# An antibody against a helical face of maltokinase

Maltokinase is a bacterial enzyme that phosphorylates maltose. The sequence used here may represent just one of its domains, and the site was a mostly helical surface mixing charged and aromatic side chains.

Target sequence: MPQPAVRDVAGMLRSFDYAGRSVDPRQPDWAVRCRAAYCSGYGEAAGRDPRTEPVLLRAYETDKAVYEVLYEARHRPEWLPVPMAAVRRLATADPAA

Starting antibody Fv: VH: QVQLQQSRAELARPGASVKMSCKASGYTFTSYPMQWVKQRPGQALEWIGYINPRSGNTKNNQKFKDKATLTADKSSSTAYMQLSSLTSDDSAVYYCARPSPSDSYWGQGTTLTVSS VL: DIVLTQSPAILSVTPGDSVSLSCRASQSIFKPLHWYQQRSHESPRLLITYASDRASGIPSRFSGNGSGTDFTLNINSVETEDFGMYFCQQDRSFPETFGGGTKLEIK

This is the structural model for those sequences.
């Protein structure tokens, strides 16, 4: 569990938002459920659920989502809504996950 | 499971043109750009450009503007690069790559040798 | 064009050593700086994206840090499969560019 394990987890959580694009848009909580299940499974395997550091986890996920916005705007603008929605979610005072 | 299969090695004479291919599998071809990169022996990697397979739009490194032409065929999930007016400086390994914000998959490379 | 200068050009180490590889950008690029490994006769392999994020399947002994102009790839306890070339790449601005590389070699 090298430093910082929370950063690796944050990177994986971003993949669920991207995978969710291919899921029915009428299932808005699919990525929420996947992120939660991943964190729980990680905690079982590694001995500590990464959500025990919620401020740090949110900070790393937000940093990555901002990069995704810049990347998608430049390279594939039709994907831009995915990271934009994540930035909006992570910027709220009371995120769902 | 993502796989980029590039066409075989090419031998060409100066002044000729070659067209090499990169066949994608294991993902939705039109959902990602395809990049092309040049590597001469002992030299740094050089970014040639990319193509958006959905729209056909390209972004090319100015250095390769008149050298490389990038195209894609959605029906066969294959990207192509044509190199024109070949010189010995074009001898290199050429890679296709499928980048994303979190990962990147590379083909095995196509070696081009230009000799008189 | 943004120039990426890697140092040192060659780094000779014994397995088990920990090392740091440097990449310096000619102008600020914030964080879109990525690290690749290329073993002899192989295609490049993404190690680190966005200065610090490990790509999928990359061992935890690899880590990255930095922002702006100065970036570092760290390899804790080098293993025999780690020898080869390491490149940094930026995609902040077109054209995308690569550094000249650092060769990590045994001894």
């Amino acid at each position: 569990m090298p430093q910082p394990a929370v950063r690796d987890v944050a990177g994986m959580l971003r993949s669920f938002d991207y995978a969710g694009r291919s899921v029915d848009p009428r299932q808005p909580d699919w990525a929420v459920r996947c992120r939660a299940a991943y964190c729980s499974g990680y905690g079982e395997a590694a001995g500590r659920d990464p959500r025990t550091e919620p401020v740090l986890l949110r900070a790393y996920e937000t940093d990555k989502a901002v990069y995704e916005v810049l990347y998608e705007a430049r390279h594939r603008p039709e994907w831009l809504p995915v990271p934009m929605a994540a930035v909006r979610r992570l910027a709220t005072a009371d995120p769902a996950a | 499971q993502v796989q980029l299969q590039q066409s075989r090695a090419e031998l060409a004479r100066p002044g000729a043109s070659v067209k090499m291919s990169c066949k994608a599998s294991g993902y939705t071809f039109t959902s990602y750009p395809m990049q092309w990169v040049k590597q001469r022996p002992g030299q740094a990697l050089e970014w040639i450009g990319y193509i958006n397979p959905r729209s056909g739009n390209t972004k090319n490194n100015q250095k390769f503007k008149d050298k490389a032409t990038l195209t894609a065929d959605k029906s066969s999930s294959t990207a192509y690069m044509q190199l024109s007016s070949l010189t010995s400086d074009d001898s290199a390994v050429y890679y296709c790559a499928r980048p994303s914000p979190s990962d990147s998959y590379w083909g095995q490379g196509t070696t081009l040798t230009v000799s008189s | 064009d943004i120039v990426l200068t890697q140092s040192p050009a060659i780094l000779s180490v014994t397995p088990g050593d920990s090392v740091s590889l440097s990449c310096r950008a000619s102008q600020s690029i914030f964080k879109p700086l990525h690290w690749y490994q290329q073993r002899s006769h192989e295609s490049p392999r993404l190690l680190i994206t966005y200065a610090s994020d490990r790509a999928s399947g990359i061992p935890s002994r690899f880590s990255g840090n930095g922002s702006g102009t100065d970036f570092t790839l760290n390899i804790n306890s080098v293993e025999t499969e780690d020898f080869g070339m390491y490149f940094c790449q930026q995609d902040r601005s077109f054209p995308e560019t690569f550094g000249g590389g650092t060769k990590l070699e045994i001894k």

Antibody residues carry H: or L: for the heavy or light chain, and unprefixed residues belong to the target. Numbering runs sequentially along each chain. All structures and outcomes were computed from predicted interfaces rather than measured.

Each variant was made from the best design so far, called the parent. The starting antibody could not be placed reliably on the target.

## Charged residues in the binding loops

L:K31W replaced a lysine in CDR-L1 whose contacts were unknown. Predicted binding was diminished by the swap. The tryptophan variant had no dependable placement either, so no contact could explain the drop.

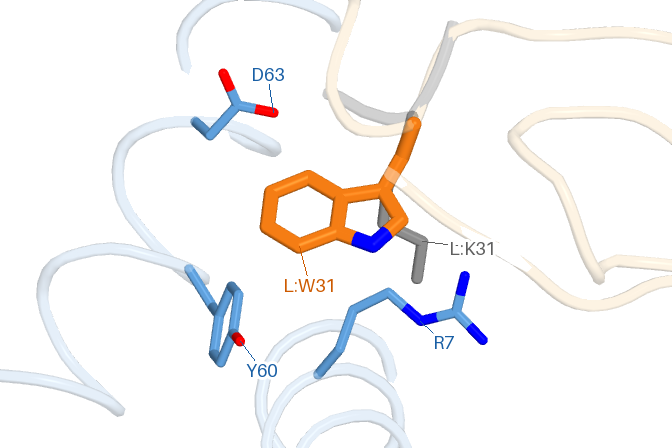
L:K31W near target R7, Y60 and D63, with the old binder laid onto the new pose, the old side chain gray, the new one orange and target residues blue. Only one of the repeated predictions is pictured each time, with dashes for its possible hydrogen bonds; the text goes by what most predictions agree on, which may be fewer bonds.

H:R54K exchanged one positive residue for another in CDR-H2, again with no known partners. The modelled affinity seemed about the same as the parent's. The placement stayed uncertain, and arginine was retained.

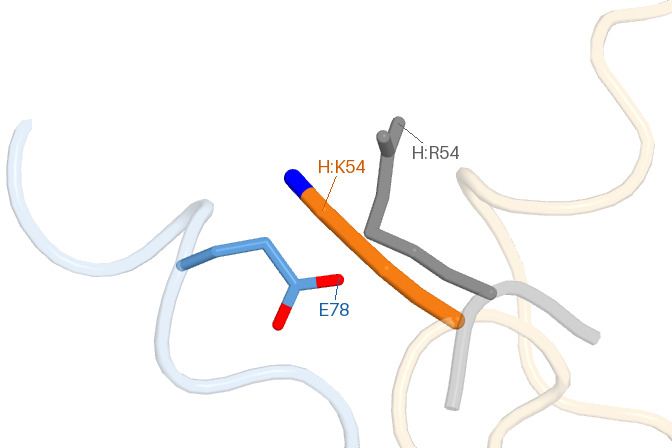
H:R54K shown with target E78.

L:R92M removed a charge from CDR-L3, where the arginine had no assignable contacts. The predicted bond with the target was about as strong as the parent's. The complex remained ill defined, and the swap was dropped.

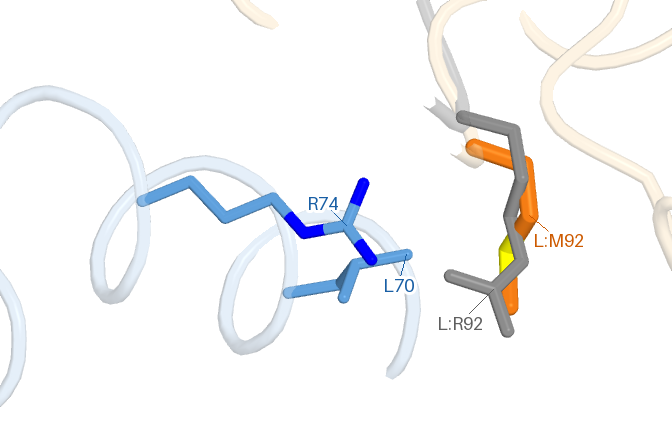
L:R92M shown with target L70 and R74.

## The heavy chain near Y71 and H75

H:P33S replaced a CDR-H1 proline, whose contacts were likewise unknown. It was a predicted gain for binding and became the parent. The antibody now took a defined position, with H:S33 resting against H75 and making two hydrogen bonds to it, one backbone to backbone. Proline lacks both a backbone NH and a hydroxyl, so serine probably supplied bonding groups that this spot could use.

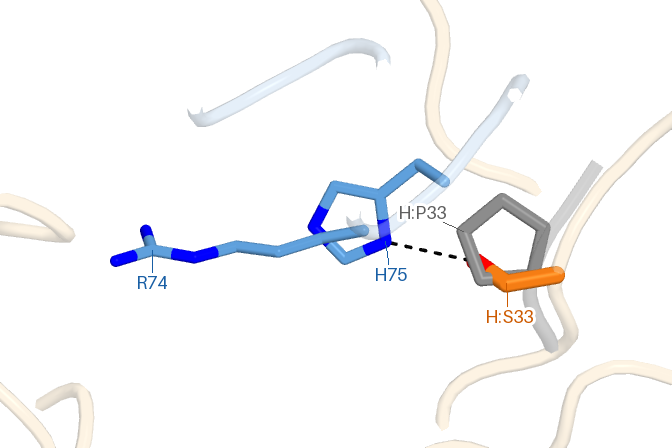
H:P33S with target R74 and H75, the old binder laid onto the new pose.

H:S100T added a methyl group to a CDR-H3 serine whose backbone hydrogen-bonded to Y71. The antibody ended up binding worse in the prediction. It also lost its defined placement, perhaps because a branched side chain fitted poorly in this part of the loop.

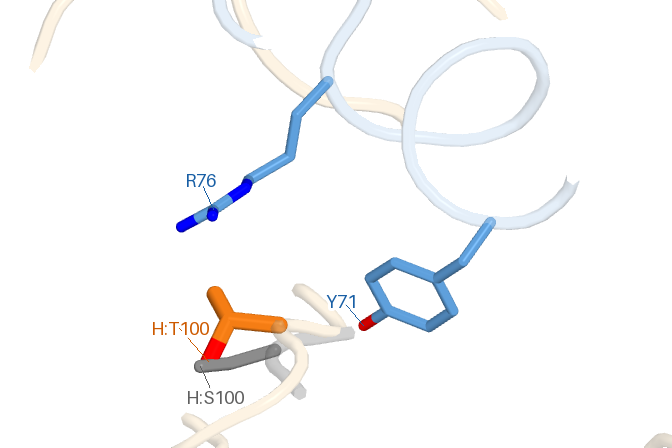
H:S100T shown with target Y71 and R76.

## Around K64 and the R74–H75 pair

L:D53E lengthened a CDR-L2 aspartate that formed a salt bridge with K64. The variant outperformed the parent in computed binding and was carried forward. Glutamate kept the bridge, while neighbouring L:S52 gained a hydrogen bond to D8. The extra reach may have let the loop satisfy both partners at once.

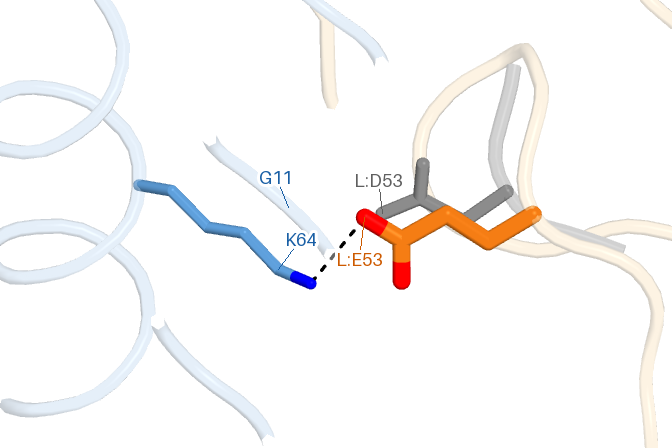
L:D53E shown with target G11 and K64.

Next came H:P99L, at a CDR-H3 proline that lay against H75. The swap diminished predicted binding. Leucine made a backbone hydrogen bond to Y71 in place of that contact, while H:P101 lost its packing with R76 and L:F94 lost its own with R74. Proline's rigidity probably helped arrange the surrounding contacts.

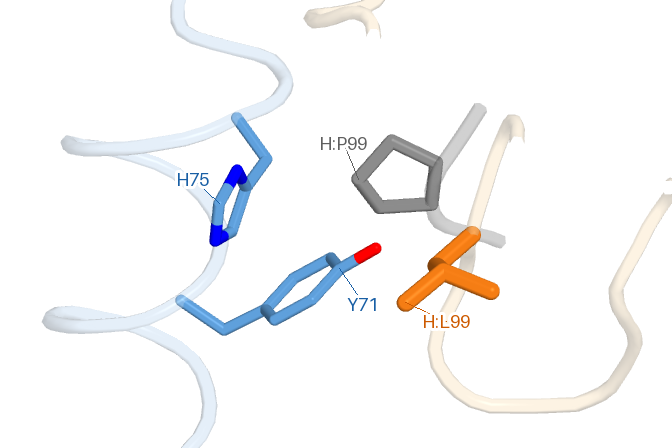
H:P99L shown with target Y71 and H75.

H:Y50H+H:S100M changed a CDR-H2 tyrosine lying against R74 and H75, along with the serine bonded to Y71. Modelled affinity appeared lower than the parent's. The histidine reached only H75, while methionine preserved the backbone bond. L:D91 gained a backbone hydrogen bond to R74, but L:S52 lost its bond to D8. The smaller ring may have covered too little, though neither swap was tested alone.

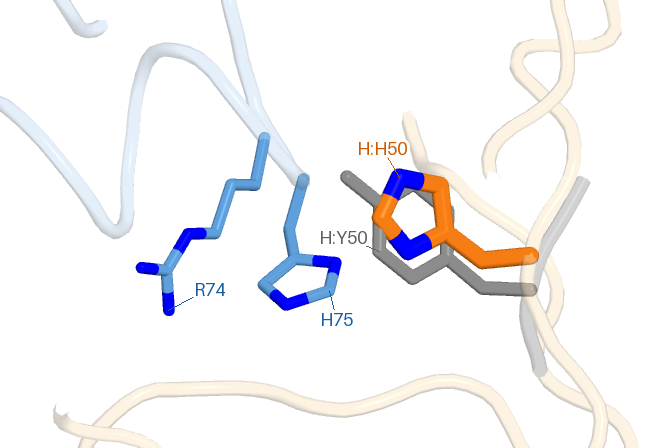
H:Y50H shown with target R74 and H75.

## The light chain along Y60 to Y67

L:E53Y+L:F94G replaced the glutamate paired with K64 and a CDR-L3 phenylalanine that leaned on R74. The predicted bond with the target was weaker than the parent's. Tyrosine touched R7 and K64 and hydrogen-bonded to D63 and the Y60 backbone, while glycine made no lasting contact.

The antibody also shifted. H:S31 traded its E78 bond for packing against W79, H:S33 exchanged its two H75 bonds for one to that residue's backbone, and H:Y50 bonded to the R74 backbone. These new contacts apparently did not repay the losses, which included a salt bridge and an aromatic ring against R74.

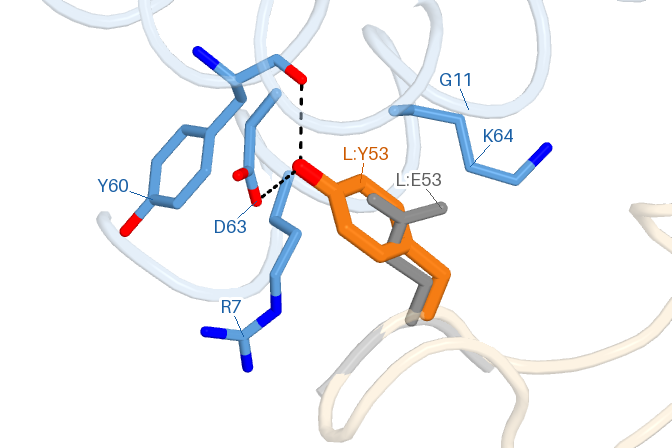
L:E53Y with target R7, G11, Y60, D63 and K64, the old binder laid onto the new pose.

L:F30E+L:Y50W altered two aromatics. The phenylalanine had touched Y60 and D63, and the tyrosine had hydrogen-bonded to D63 while lying against K64 and Y67. The pair was a gain for predicted binding and became the parent. Glutamate had no consistent partner, and tryptophan kept the packing without the hydrogen bond. The contacts did not explain the improvement.

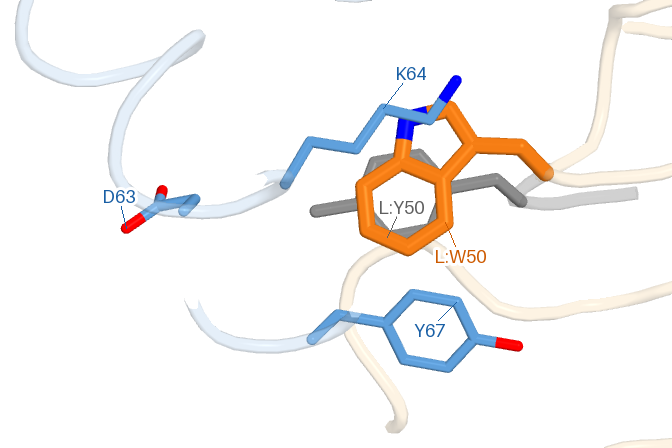
L:Y50W shown with target D63, K64 and Y67.

## Position 50 on each chain

H:Y50K put lysine in place of the tyrosine covering R74 and H75. The antibody ended up with far worse predicted binding and could no longer be placed reliably. Losing the ring while bringing a positive charge near R74 was a plausible cause.

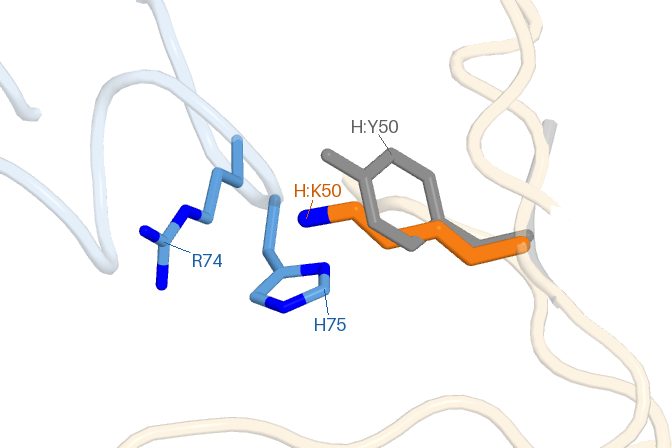
H:Y50K with target R74 and H75, the variant laid onto the earlier design's pose.

H:P101F+L:W50V replaced a proline nestled against Y71 and R76 and the tryptophan on K64 and Y67. In computed binding it underperformed the parent by a wide margin. No trustworthy complex emerged. Phenylalanine may have crowded CDR-H3, valine may have left a gap, or both.

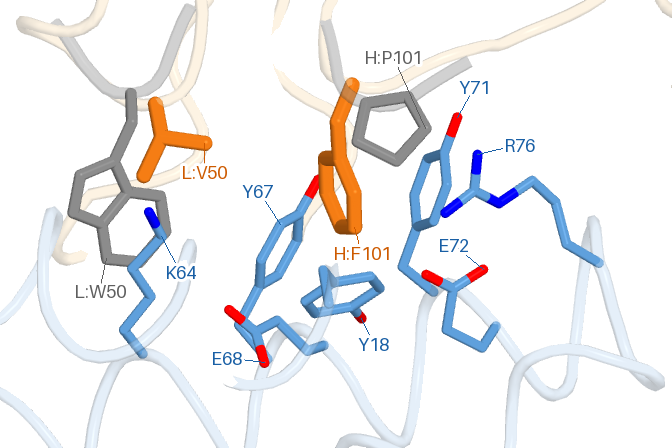
H:P101F+L:W50V shown with target Y18, K64, Y67, E68, Y71, E72 and R76.

L:H34I+L:W50E changed the same tryptophan together with a histidine that only grazed Y67. Predicted binding was greatly diminished, and the placement became uncertain. Although K64 offered a possible charge partner, glutamate lacked a broad packing surface and may have been repelled by D63. The isoleucine's share could not be separated.

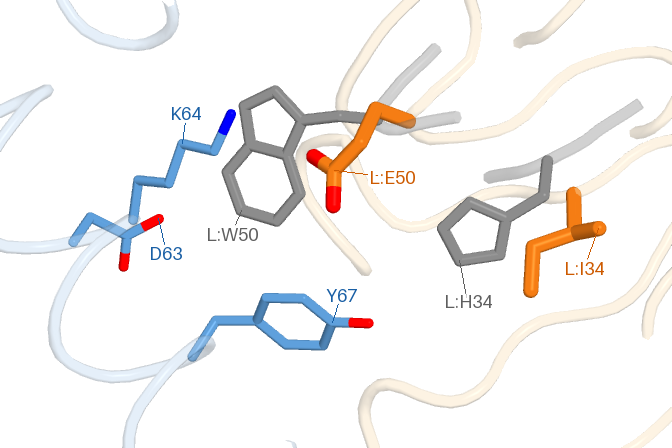
L:H34I+L:W50E shown with target D63, K64 and Y67.

H:Y50L+H:P99L replaced two residues touching H75, of which the tyrosine also covered R74. Computed affinity seemed lower than the parent's. H:L50 only brushed those targets, while H:L99 kept contact with H75. Hydrogen bonds appeared from H:S33 and L:D91 to R74 and from L:H34 to Y67, but H:S33 lost one to H75 and L:F94 left R74. As with H:P99L alone, reduced packing around R74 may have mattered more than the added bonds.

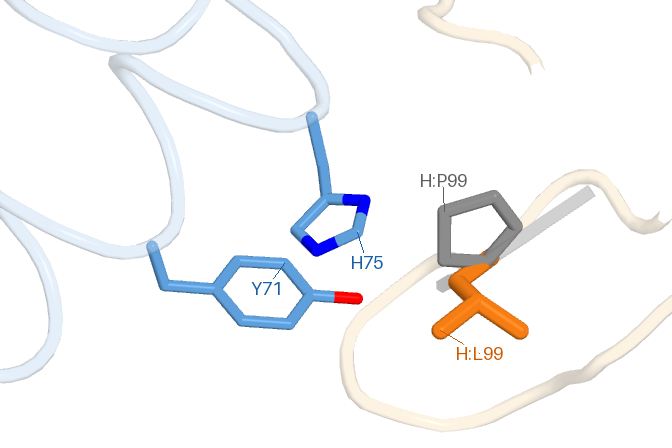
H:P99L shown with target Y71 and H75.

L:W50Y restored the original tyrosine where tryptophan lay against K64 and Y67. The modelled bond was about as strong as the parent's, and tryptophan stayed. Tyrosine kept both contacts and hydrogen-bonded to the K64 backbone. Either ring seemed adequate, which suggested that L:F30E had contributed more to the earlier paired gain.

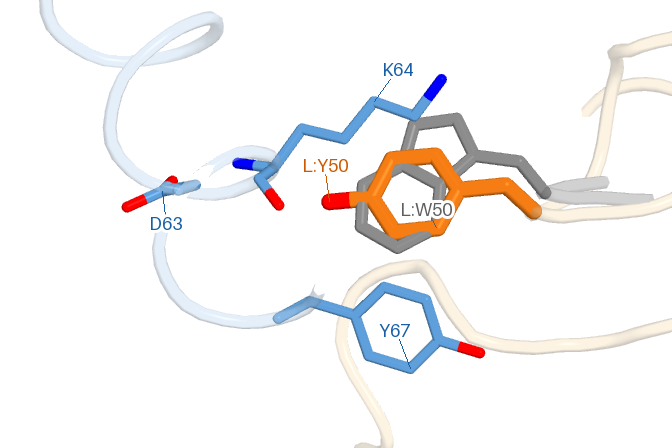
L:W50Y shown with target D63, K64 and Y67.

## The first and third loops of both chains

H:S100G+L:K31R changed the serine bonded to Y71 and a lysine that touched R7 despite their like charges. The pair was a predicted gain for binding and was kept. Glycine retained the backbone bond, and arginine still sat against R7, so the contacts offered no clear explanation. Glycine may have eased the loop's geometry, consistent with the poorer threonine and methionine variants, but neither swap was isolated.

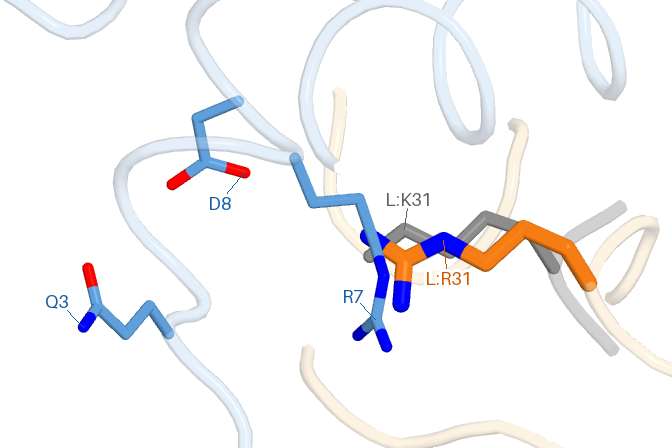
L:K31R shown with target Q3, R7 and D8.

H:S31A+L:D91Y replaced a serine hydrogen-bonded to E78 and an aspartate that both touched and hydrogen-bonded to Y67. The antibody ended up binding far worse in the model, with no dependable placement. Alanine lacked the hydroxyl, and tyrosine may have been too bulky beside Y67. Either could have been responsible.

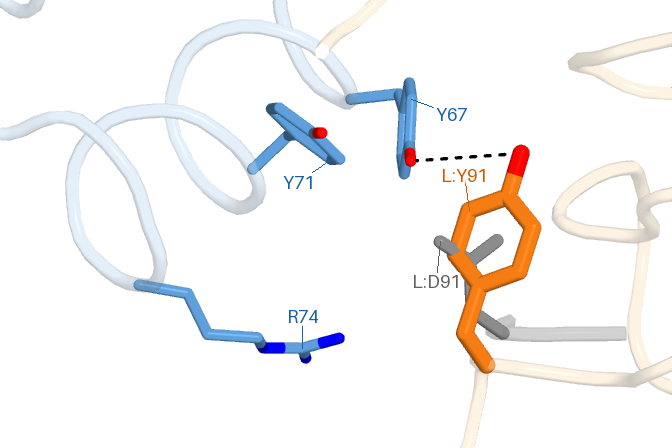
L:D91Y shown with target Y67, Y71 and R74.

## The whole interface

The best design came from the H:S100G+L:K31R variant and also carried H:P33S, L:D53E, L:F30E and L:Y50W. Its predicted binding was far better than the starting antibody's, and its interface was modelled with confidence.

Final sequence: VH: QVQLQQSRAELARPGASVKMSCKASGYTFTSYSMQWVKQRPGQALEWIGYINPRSGNTKNNQKFKDKATLTADKSSSTAYMQLSSLTSDDSAVYYCARPGPSDSYWGQGTTLTVSS VL: DIVLTQSPAILSVTPGDSVSLSCRASQSIERPLHWYQQRSHESPRLLITWASERASGIPSRFSGNGSGTDFTLNINSVETEDFGMYFCQQDRSFPETFGGGTKLEIK

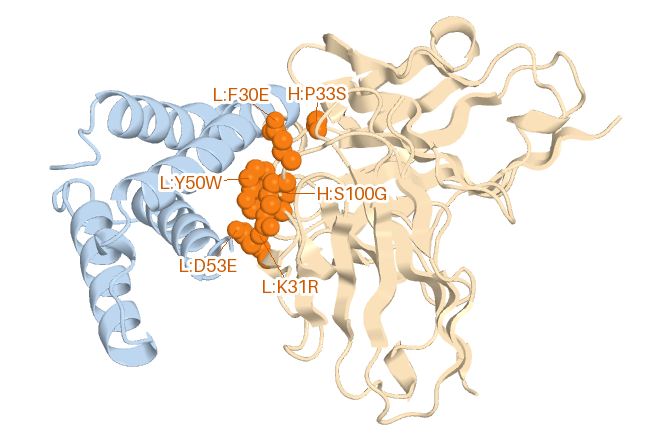
The final complex, with the target pale blue, the binder pale orange and side chains that differ from the start as orange spheres.

On the heavy chain, the predictions favored serine at H:33 to hydrogen-bond with H75, tyrosine at H:50 to cover R74 and H75, and a compact proline-glycine-proline at H:99 to H:101 against Y71, H75 and R76. H:S31 and H:R54 gave E78 a hydrogen bond and a salt bridge, though their individual value was not established.

On the light chain, they favored a large aromatic at L:50 against K64 and Y67, and glutamate at L:53 to pair with K64. Glutamate also seemed useful at L:30, for no visible reason. L:D91 on Y67 and L:F94 on R74 looked worth preserving, although each was changed only alongside another swap.

The changes to avoid, by these predictions, were nonaromatic residues at either position 50, added bulk at H:99 to H:101, and new hydrogen bonds bought at the cost of packing around R74.